# A minibinder against a TFIIS-type domain-containing protein

An arginine in one helix of the target, a TFIIS-type domain-containing protein from Planctomycetia, met both the backbone and an acidic side chain of the 74-residue starting minibinder. The structures, and every gain, loss or tie described here, came from computation rather than measurement.

Target sequence: MHTFRCNCGQTITIDPPSGHAGYVVWDSDVDASIDTRRAEVRGFLAALTSGQRDAWMRYFYGTETKARLNLKTDADVIEDILSKQDVYTRFCYRCDDCGRLYVQRRPRTDNFQAYRPDDD

Starting binder: MDLSFLVGLEDEDFAEIFKFMLIVFEYYEEQGNLDEGQKALQDIMNQIKESGKDPVEAARKALQKYYPEYFENQ

Folding the sequences together gives this model.
Amino acid sequence: MHTFRCNCGQTITIDPPSGHAGYVVWDSDVDASIDTRRAEVRGFLAALTSGQRDAWMRYFYGTETKARLNLKTDADVIEDILSKQDVYTRFCYRCDDCGRLYVQRRPRTDNFQAYRPDDD
Amino acid sequence: MDLSFLVGLEDEDFAEIFKFMLIVFEYYEEQGNLDEGQKALQDIMNQIKESGKDPVEAARKALQKYYPEYFENQ
């Protein structure tokens, strides 16, 4: 998702680092978001003790090359687990021209709710 | 993938579920079917989530479904 149209007619480019994009977790989802990250960390630690680190790495990172995966320390992996957008985290972005805020209606979807600034 | 429903499990049960999950994933990956492996993992997690009170048994049944010859090699 690199470009987006605002209701005001502007095109918004969202490439990291932009300062116009972010993430939000509603209070009702916070515990579930924490729990799913904790479960992923537990899964990684279990894979280390069972000799399944390589399989776990491919499960988590998908199509990354073996060379790139071999560069990741166990601490790097835990950092990635904690920082990756989970299924409870909603992407959001802001239009610089009109000030509208767009928040995903459901995590990991293309459907956004728009909010207008309160000014007259 | 949503793993939040597993957080309350004892460490040994949790480890066994992940062990079975990764065995299935690696089985599909070795056949060059990475996308199918990811779909199988999602299906397995959904079945375990819907199983109610015995997620380890649900994981064992899912392993039997996706990799039936695994237990024949025990």
């Amino acid at each position: 998702m690199h470009t987006f149209r605002c209701n005001c007619g502007q095109t918004i480019t969202i490439d990291p680092p932009s300062g116009h994009a972010g993430y939000v977790v509603w209070d009702s989802d916070v515990d579930a978001s924490i729990d799913t990250r904790r479960a992923e960390v537990r899964g990684f630690l279990a894979a280390l003790t069972s000799g399944q680190r390589d399989a776990w790495m491919r499960y988590f990172y998908g199509t990354e090359t073996k060379a790139r995966l071999n560069l990741k320390t166990d601490a790097d992996v835990i950092e990635d687990i904690l920082s990756k957008q989970d299924v409870y985290t909603r992407f959001c972005y802001r239009c610089d021209d009109c000030g509208r805020l767009y928040v995903q209606r459901r995590p990991r979807t293309d459907n956004f709710q728009a909010y207008r600034p309160d000014d007259d | 993938m949503d793993l939040s429903f597993l957080v309350g499990l004892e460490d040994e049960d949790f480890a066994e579920i992940f062990k079975f999950m990764l065995i299935v994933f690696e089985y599909y990956e070795e056949q060059g079917n990475l996308d199918e492996g990811q779909k199988a993992l999602q299906d397995i997690m959904n079945q375990i989530k819907e199983s109610g009170k015995d997620p380890v048994e649900a994981a064992r049944k899912a392993l039997q479904k996706y990799y039936p010859e695994y237990f024949e090699n025990q």

That arginine, R42, was approached by the binder's N-terminal loop and the start of helix 1. The rest of helix 1 ran past target G43, W56, R58 and Y59, and helix 2 also reached Y59. Each mutant carried one swap in the binder and was compared with the parent, the best design up to that point.

## The middle of helix 1

F18->Y was predicted to bind worse. The phenylalanine had rested against target G43 and W56; tyrosine kept both and added a hydrogen bond to target E40, while contacts of the binder's N-terminal loop shifted. The new bond may not have repaid the cost of removing water from the hydroxyl.

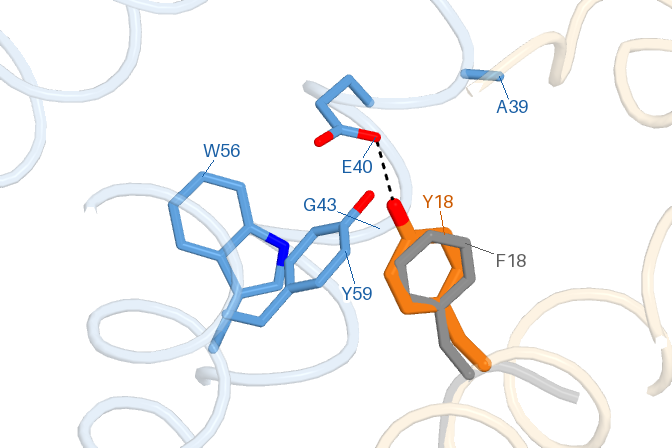
F18->Y near target E40, G43 and W56, with the old side chain in gray, the new one in orange and target residues in blue. Dashes in these pictures mark polar contacts in a single prediction; the text follows the consensus of the predictions, so the two can differ.

K19->Q left predicted affinity about the same, and the parent was retained. Both side chains only grazed target Q52, so the positive charge probably contributed little.

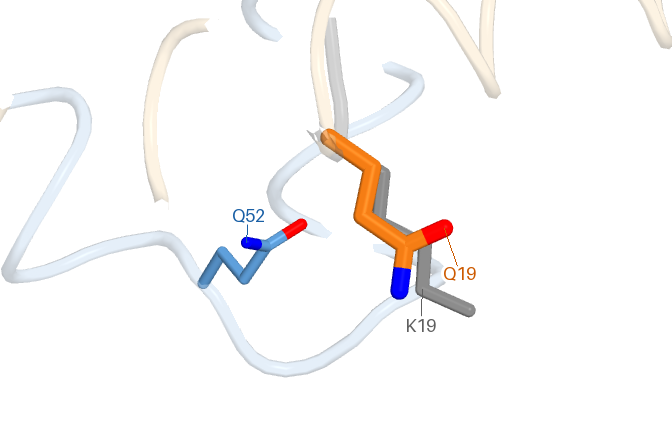
K19->Q beside target Q52.

## The approach to target R42

E10->L was expected to hurt. Glutamate and leucine alike made only marginal contact with target R42, so the contacts did not explain the loss. A hydrophobic side chain may be poorly suited to this loop position.

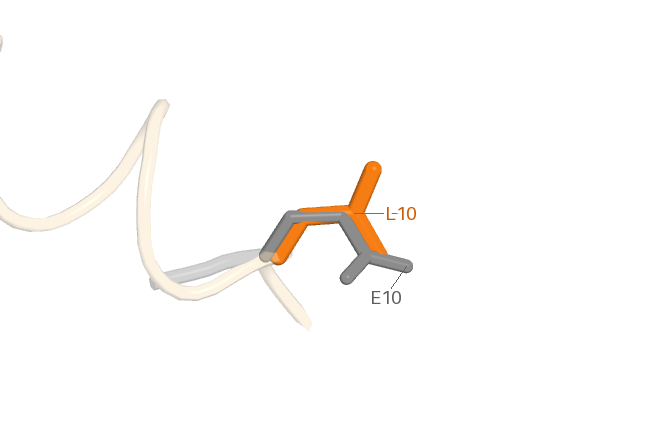
E10->L, with no target residue near enough to draw.

With D11->R, predicted affinity was lower. The aspartate had formed a salt bridge with target R42, whereas the mutant could not be placed reliably on the target. Losing that charge pair was a likely cause.

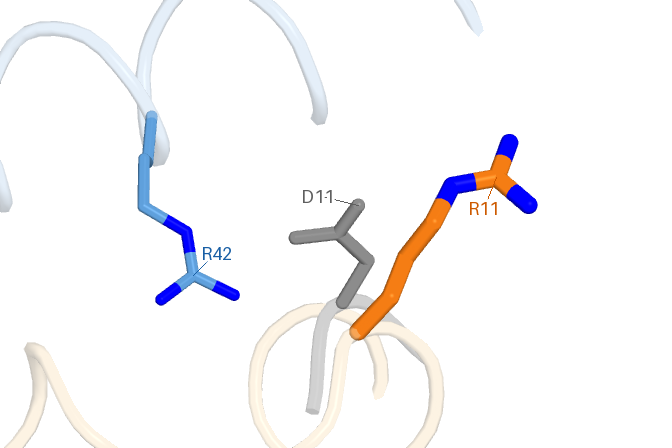
D11->R and target R42.

## The binder's later helices

L41->A was predicted to bind better and became the parent. Alanine in helix 2 still touched target Y59, as leucine had. Binder L34 gained contact with target G62, while binder S4 lost contact with target A32. The smaller side chain may have let helix 2 settle closer to the target.

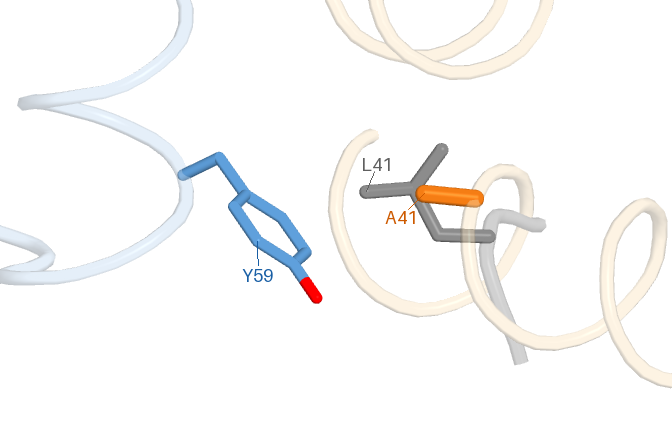
L41->A against target Y59.

E72->A made no appreciable difference to predicted binding and was not kept. Neither residue at this helix 4 position had a consistent target contact, although binder F18 lost touch with target W56 in the mutant.

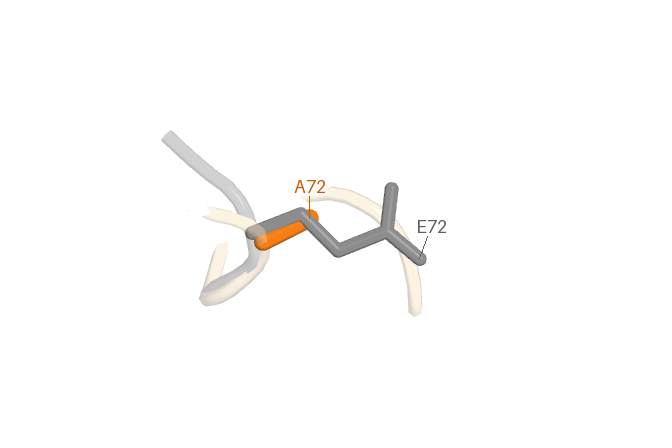
E72->A, with no target residue within drawing range.

## Along the target helix from A32 to G43

S4->R was predicted to be neutral, so serine stayed. In this parent, serine only brushed target A32, D35, T36 and Y88. Arginine lay more firmly against A32, D35 and Y88, but formed no salt bridge with D35, and the added contact brought no evident benefit.

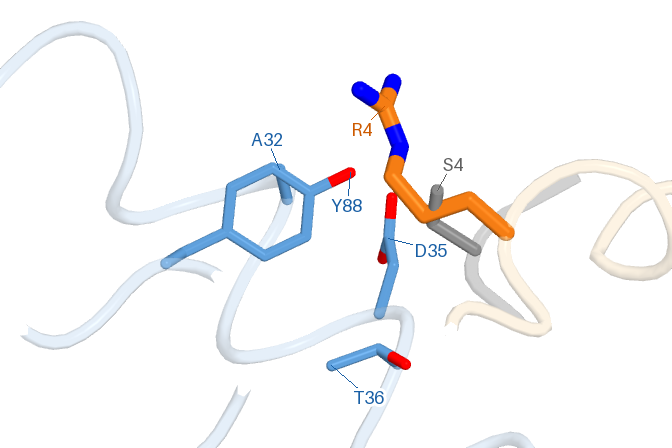
S4->R among target A32, D35, T36 and Y88.

Predicted affinity was higher for F14->L, which was carried forward. The helix 1 phenylalanine had touched target A39, R42 and G43, while leucine touched only R42. Elsewhere, binder L22 gained target A55, binder L3 traded target A39 for T36, and binder F18 lost target W56. The ring may have been too bulky against the target helix, with leucine allowing a better overall fit.

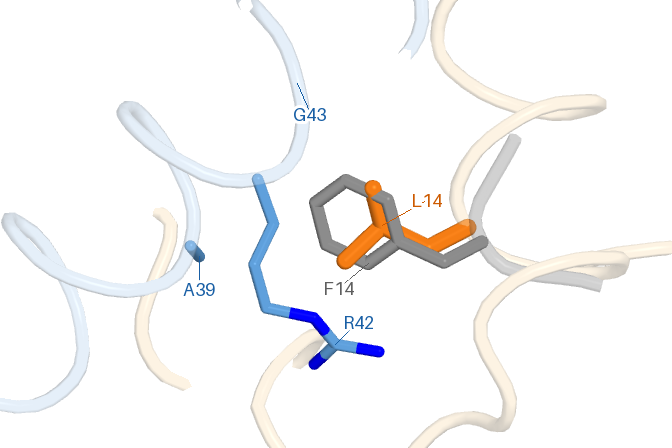
F14->L facing target A39, R42 and G43.

L3->F was also expected to help, and joined the parent. Phenylalanine preserved the backbone hydrogen bond to target T36 and the contact with E40, though it no longer leaned on T36. Binder D2 gained contact with target V87, binder S4 hydrogen-bonded to target Y88, and binder F18 recovered target W56; binder M1 lost a backbone bond to T36. The ring may have helped by seating the whole loop more favorably.

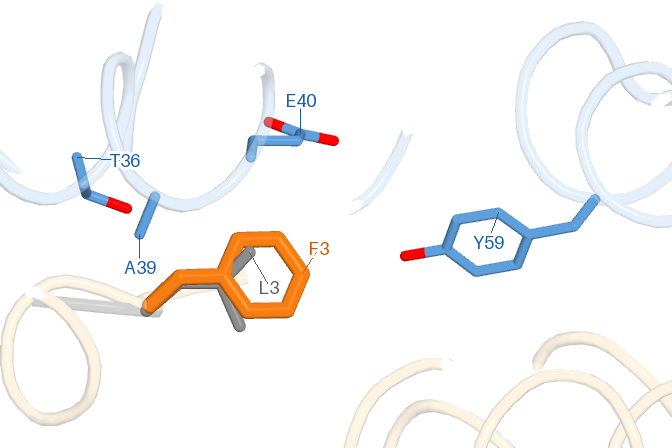
L3->F near target T36, A39, E40 and Y59.

S4->K was predicted to bind about as well as the parent and was set aside. Serine now touched target A32, D35 and T36 and hydrogen-bonded to Y88; lysine kept only the A32 and D35 contacts. Together with the arginine result, this suggested a tolerant position where positive charge offered no advantage.

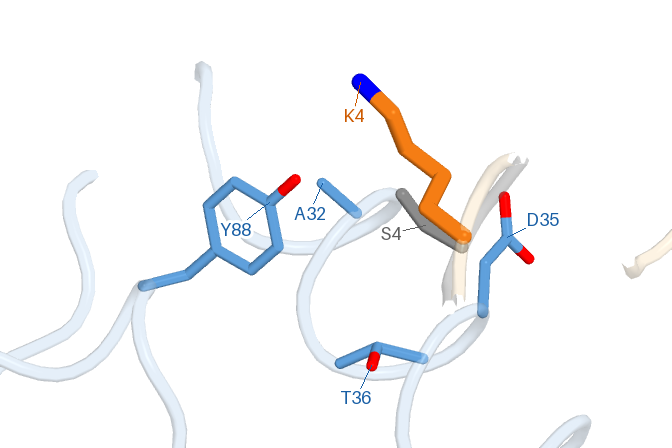
S4->K among target A32, D35, T36 and Y88.

## The two ends of helix 1

D11->T was predicted to bind far worse. The salt bridge to target R42 was no longer possible, and again no dependable binding geometry emerged. Since a neutral replacement also fared badly, loss of the carboxylate explained the two swaps better than repulsion alone.

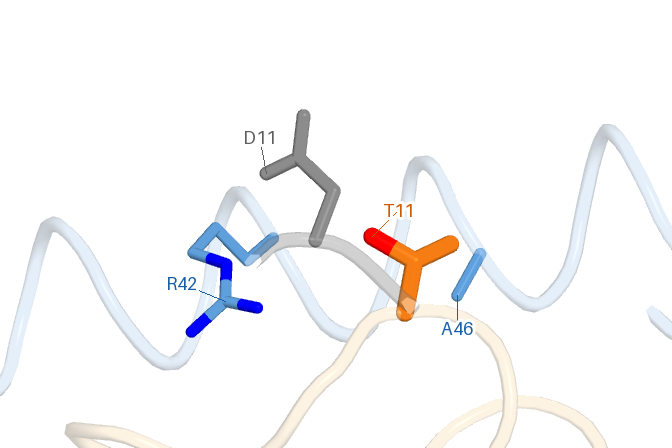
D11->T near target R42 and A46.

For F25->Y, predicted affinity was much lower. Tyrosine retained the ring's contacts with target R58 and Y59 and added a hydrogen bond to the R58 backbone, but binder L34 lost target G62. Accommodating the hydroxyl may have displaced the neighboring helix 2, although so small a change in contacts hardly accounted for the size of the drop.

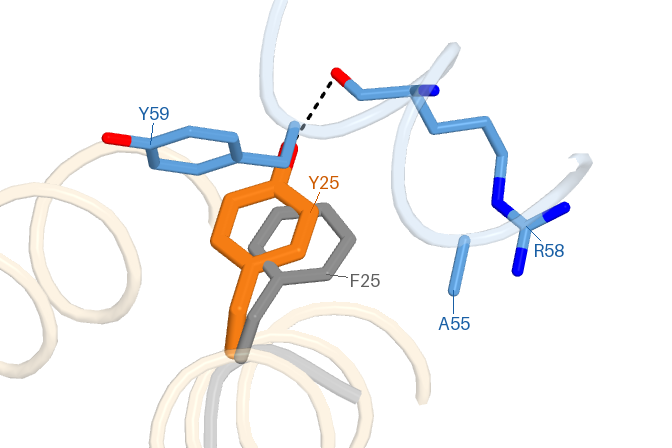
F25->Y beside target A55, R58 and Y59.

## The N-terminal loop

V7->I left predicted binding essentially unchanged and was not adopted. Isoleucine kept valine's contacts with target D35 and R38 and its backbone hydrogen bond to R42, and also reached A39. The extra carbon apparently fitted without adding much.

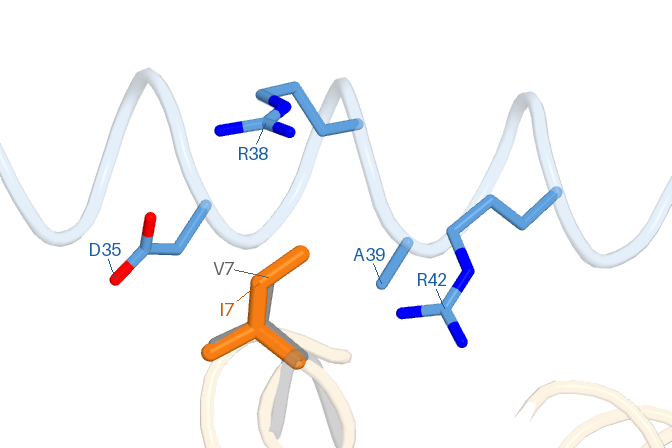
V7->I against target D35, R38, A39 and R42.

F3->H was expected to hurt. Histidine retained the backbone bond to target T36 and the contact with E40, to which it added a hydrogen bond. Binder M1 regained its backbone bond to T36 but lost target Y59. With phenylalanine ahead of both leucine and histidine, this position seemed to prefer a large nonpolar ring.

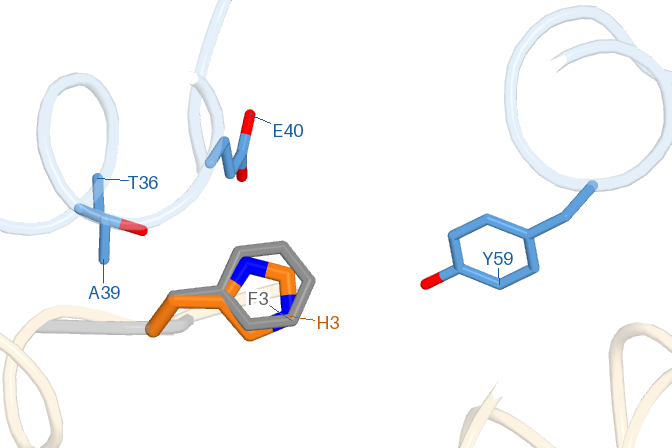
F3->H near target T36, A39, E40 and Y59.

Predicted affinity held roughly level with E10->Q, and glutamate was retained. Both residues made only glancing contact with target R42. Because glutamine was tolerated and leucine was not, polarity appeared to matter more here than charge.

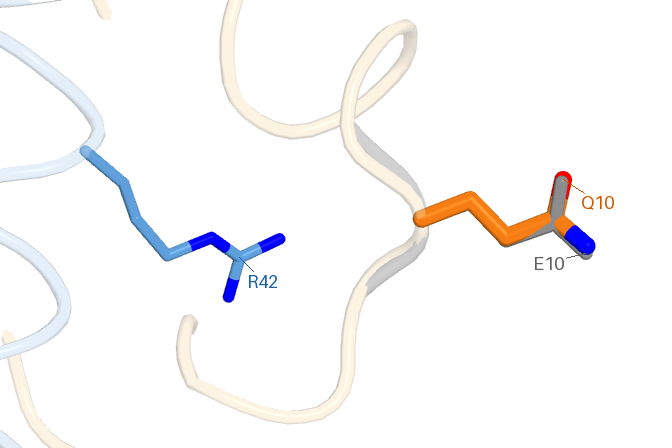
E10->Q and target R42.

## The patch at target G43 and W56

F18->N was predicted to bind much worse. Asparagine stayed against target G43 and hydrogen-bonded to its backbone, but lacked the ring's contact with W56. Binder L6 gained target A39, while binder D2 lost target V87 and binder S4 lost target D35 and T36. As with tyrosine, a new hydrogen bond accompanied a predicted loss, suggesting that this patch was best covered by a wholly nonpolar side chain.

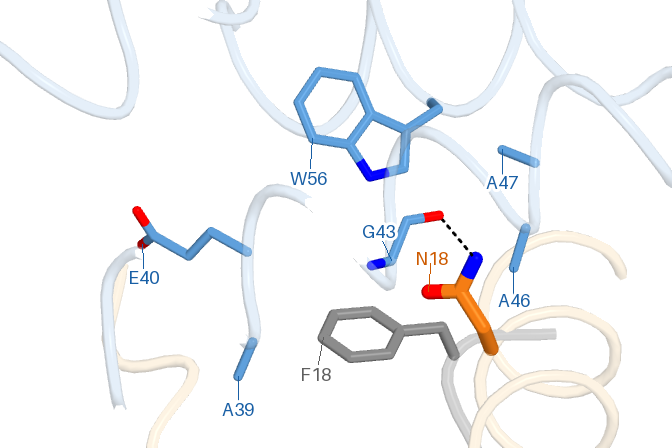
F18->N near target E40, G43 and W56.

## What the target wants from a binder

The best design was L3->F + F14->L + L41->A. It had a confidently modelled interface and was predicted to bind far better than the starting binder.

Final binder: MDFSFLVGLEDEDLAEIFKFMLIVFEYYEEQGNLDEGQKAAQDIMNQIKESGKDPVEAARKALQKYYPEYFENQ

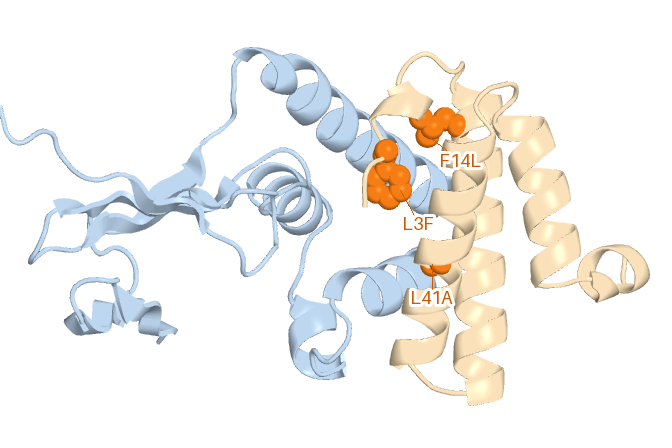
The final complex, with the target in pale blue, the binder in pale orange and side chains that differ from the start as orange spheres.

The predictions favored an aspartate at binder position 11 to pair with target R42, and phenylalanines at binder position 3 against target E40, position 18 over G43 and W56, and position 25 against R58 and Y59. Less bulk was preferred at binder position 14, with leucine beside target R42, and at position 41, with alanine beside target Y59. Binder position 10 favored a polar residue, while positions 4, 7, 19 and 72 tolerated the swaps tried.

The modelled interface also included binder M21 and L22 against target Y59, salt bridges from binder E26 and E29 to target R58, and backbone bonds from the binder's loop to target T36 and R42, though these were not directly tested.

Above all, the predictions argued against removing the acid opposite target R42 or putting polar groups in place of the three interface phenylalanines. Each such phenylalanine replacement gained a hydrogen bond to the target, yet lowered predicted affinity.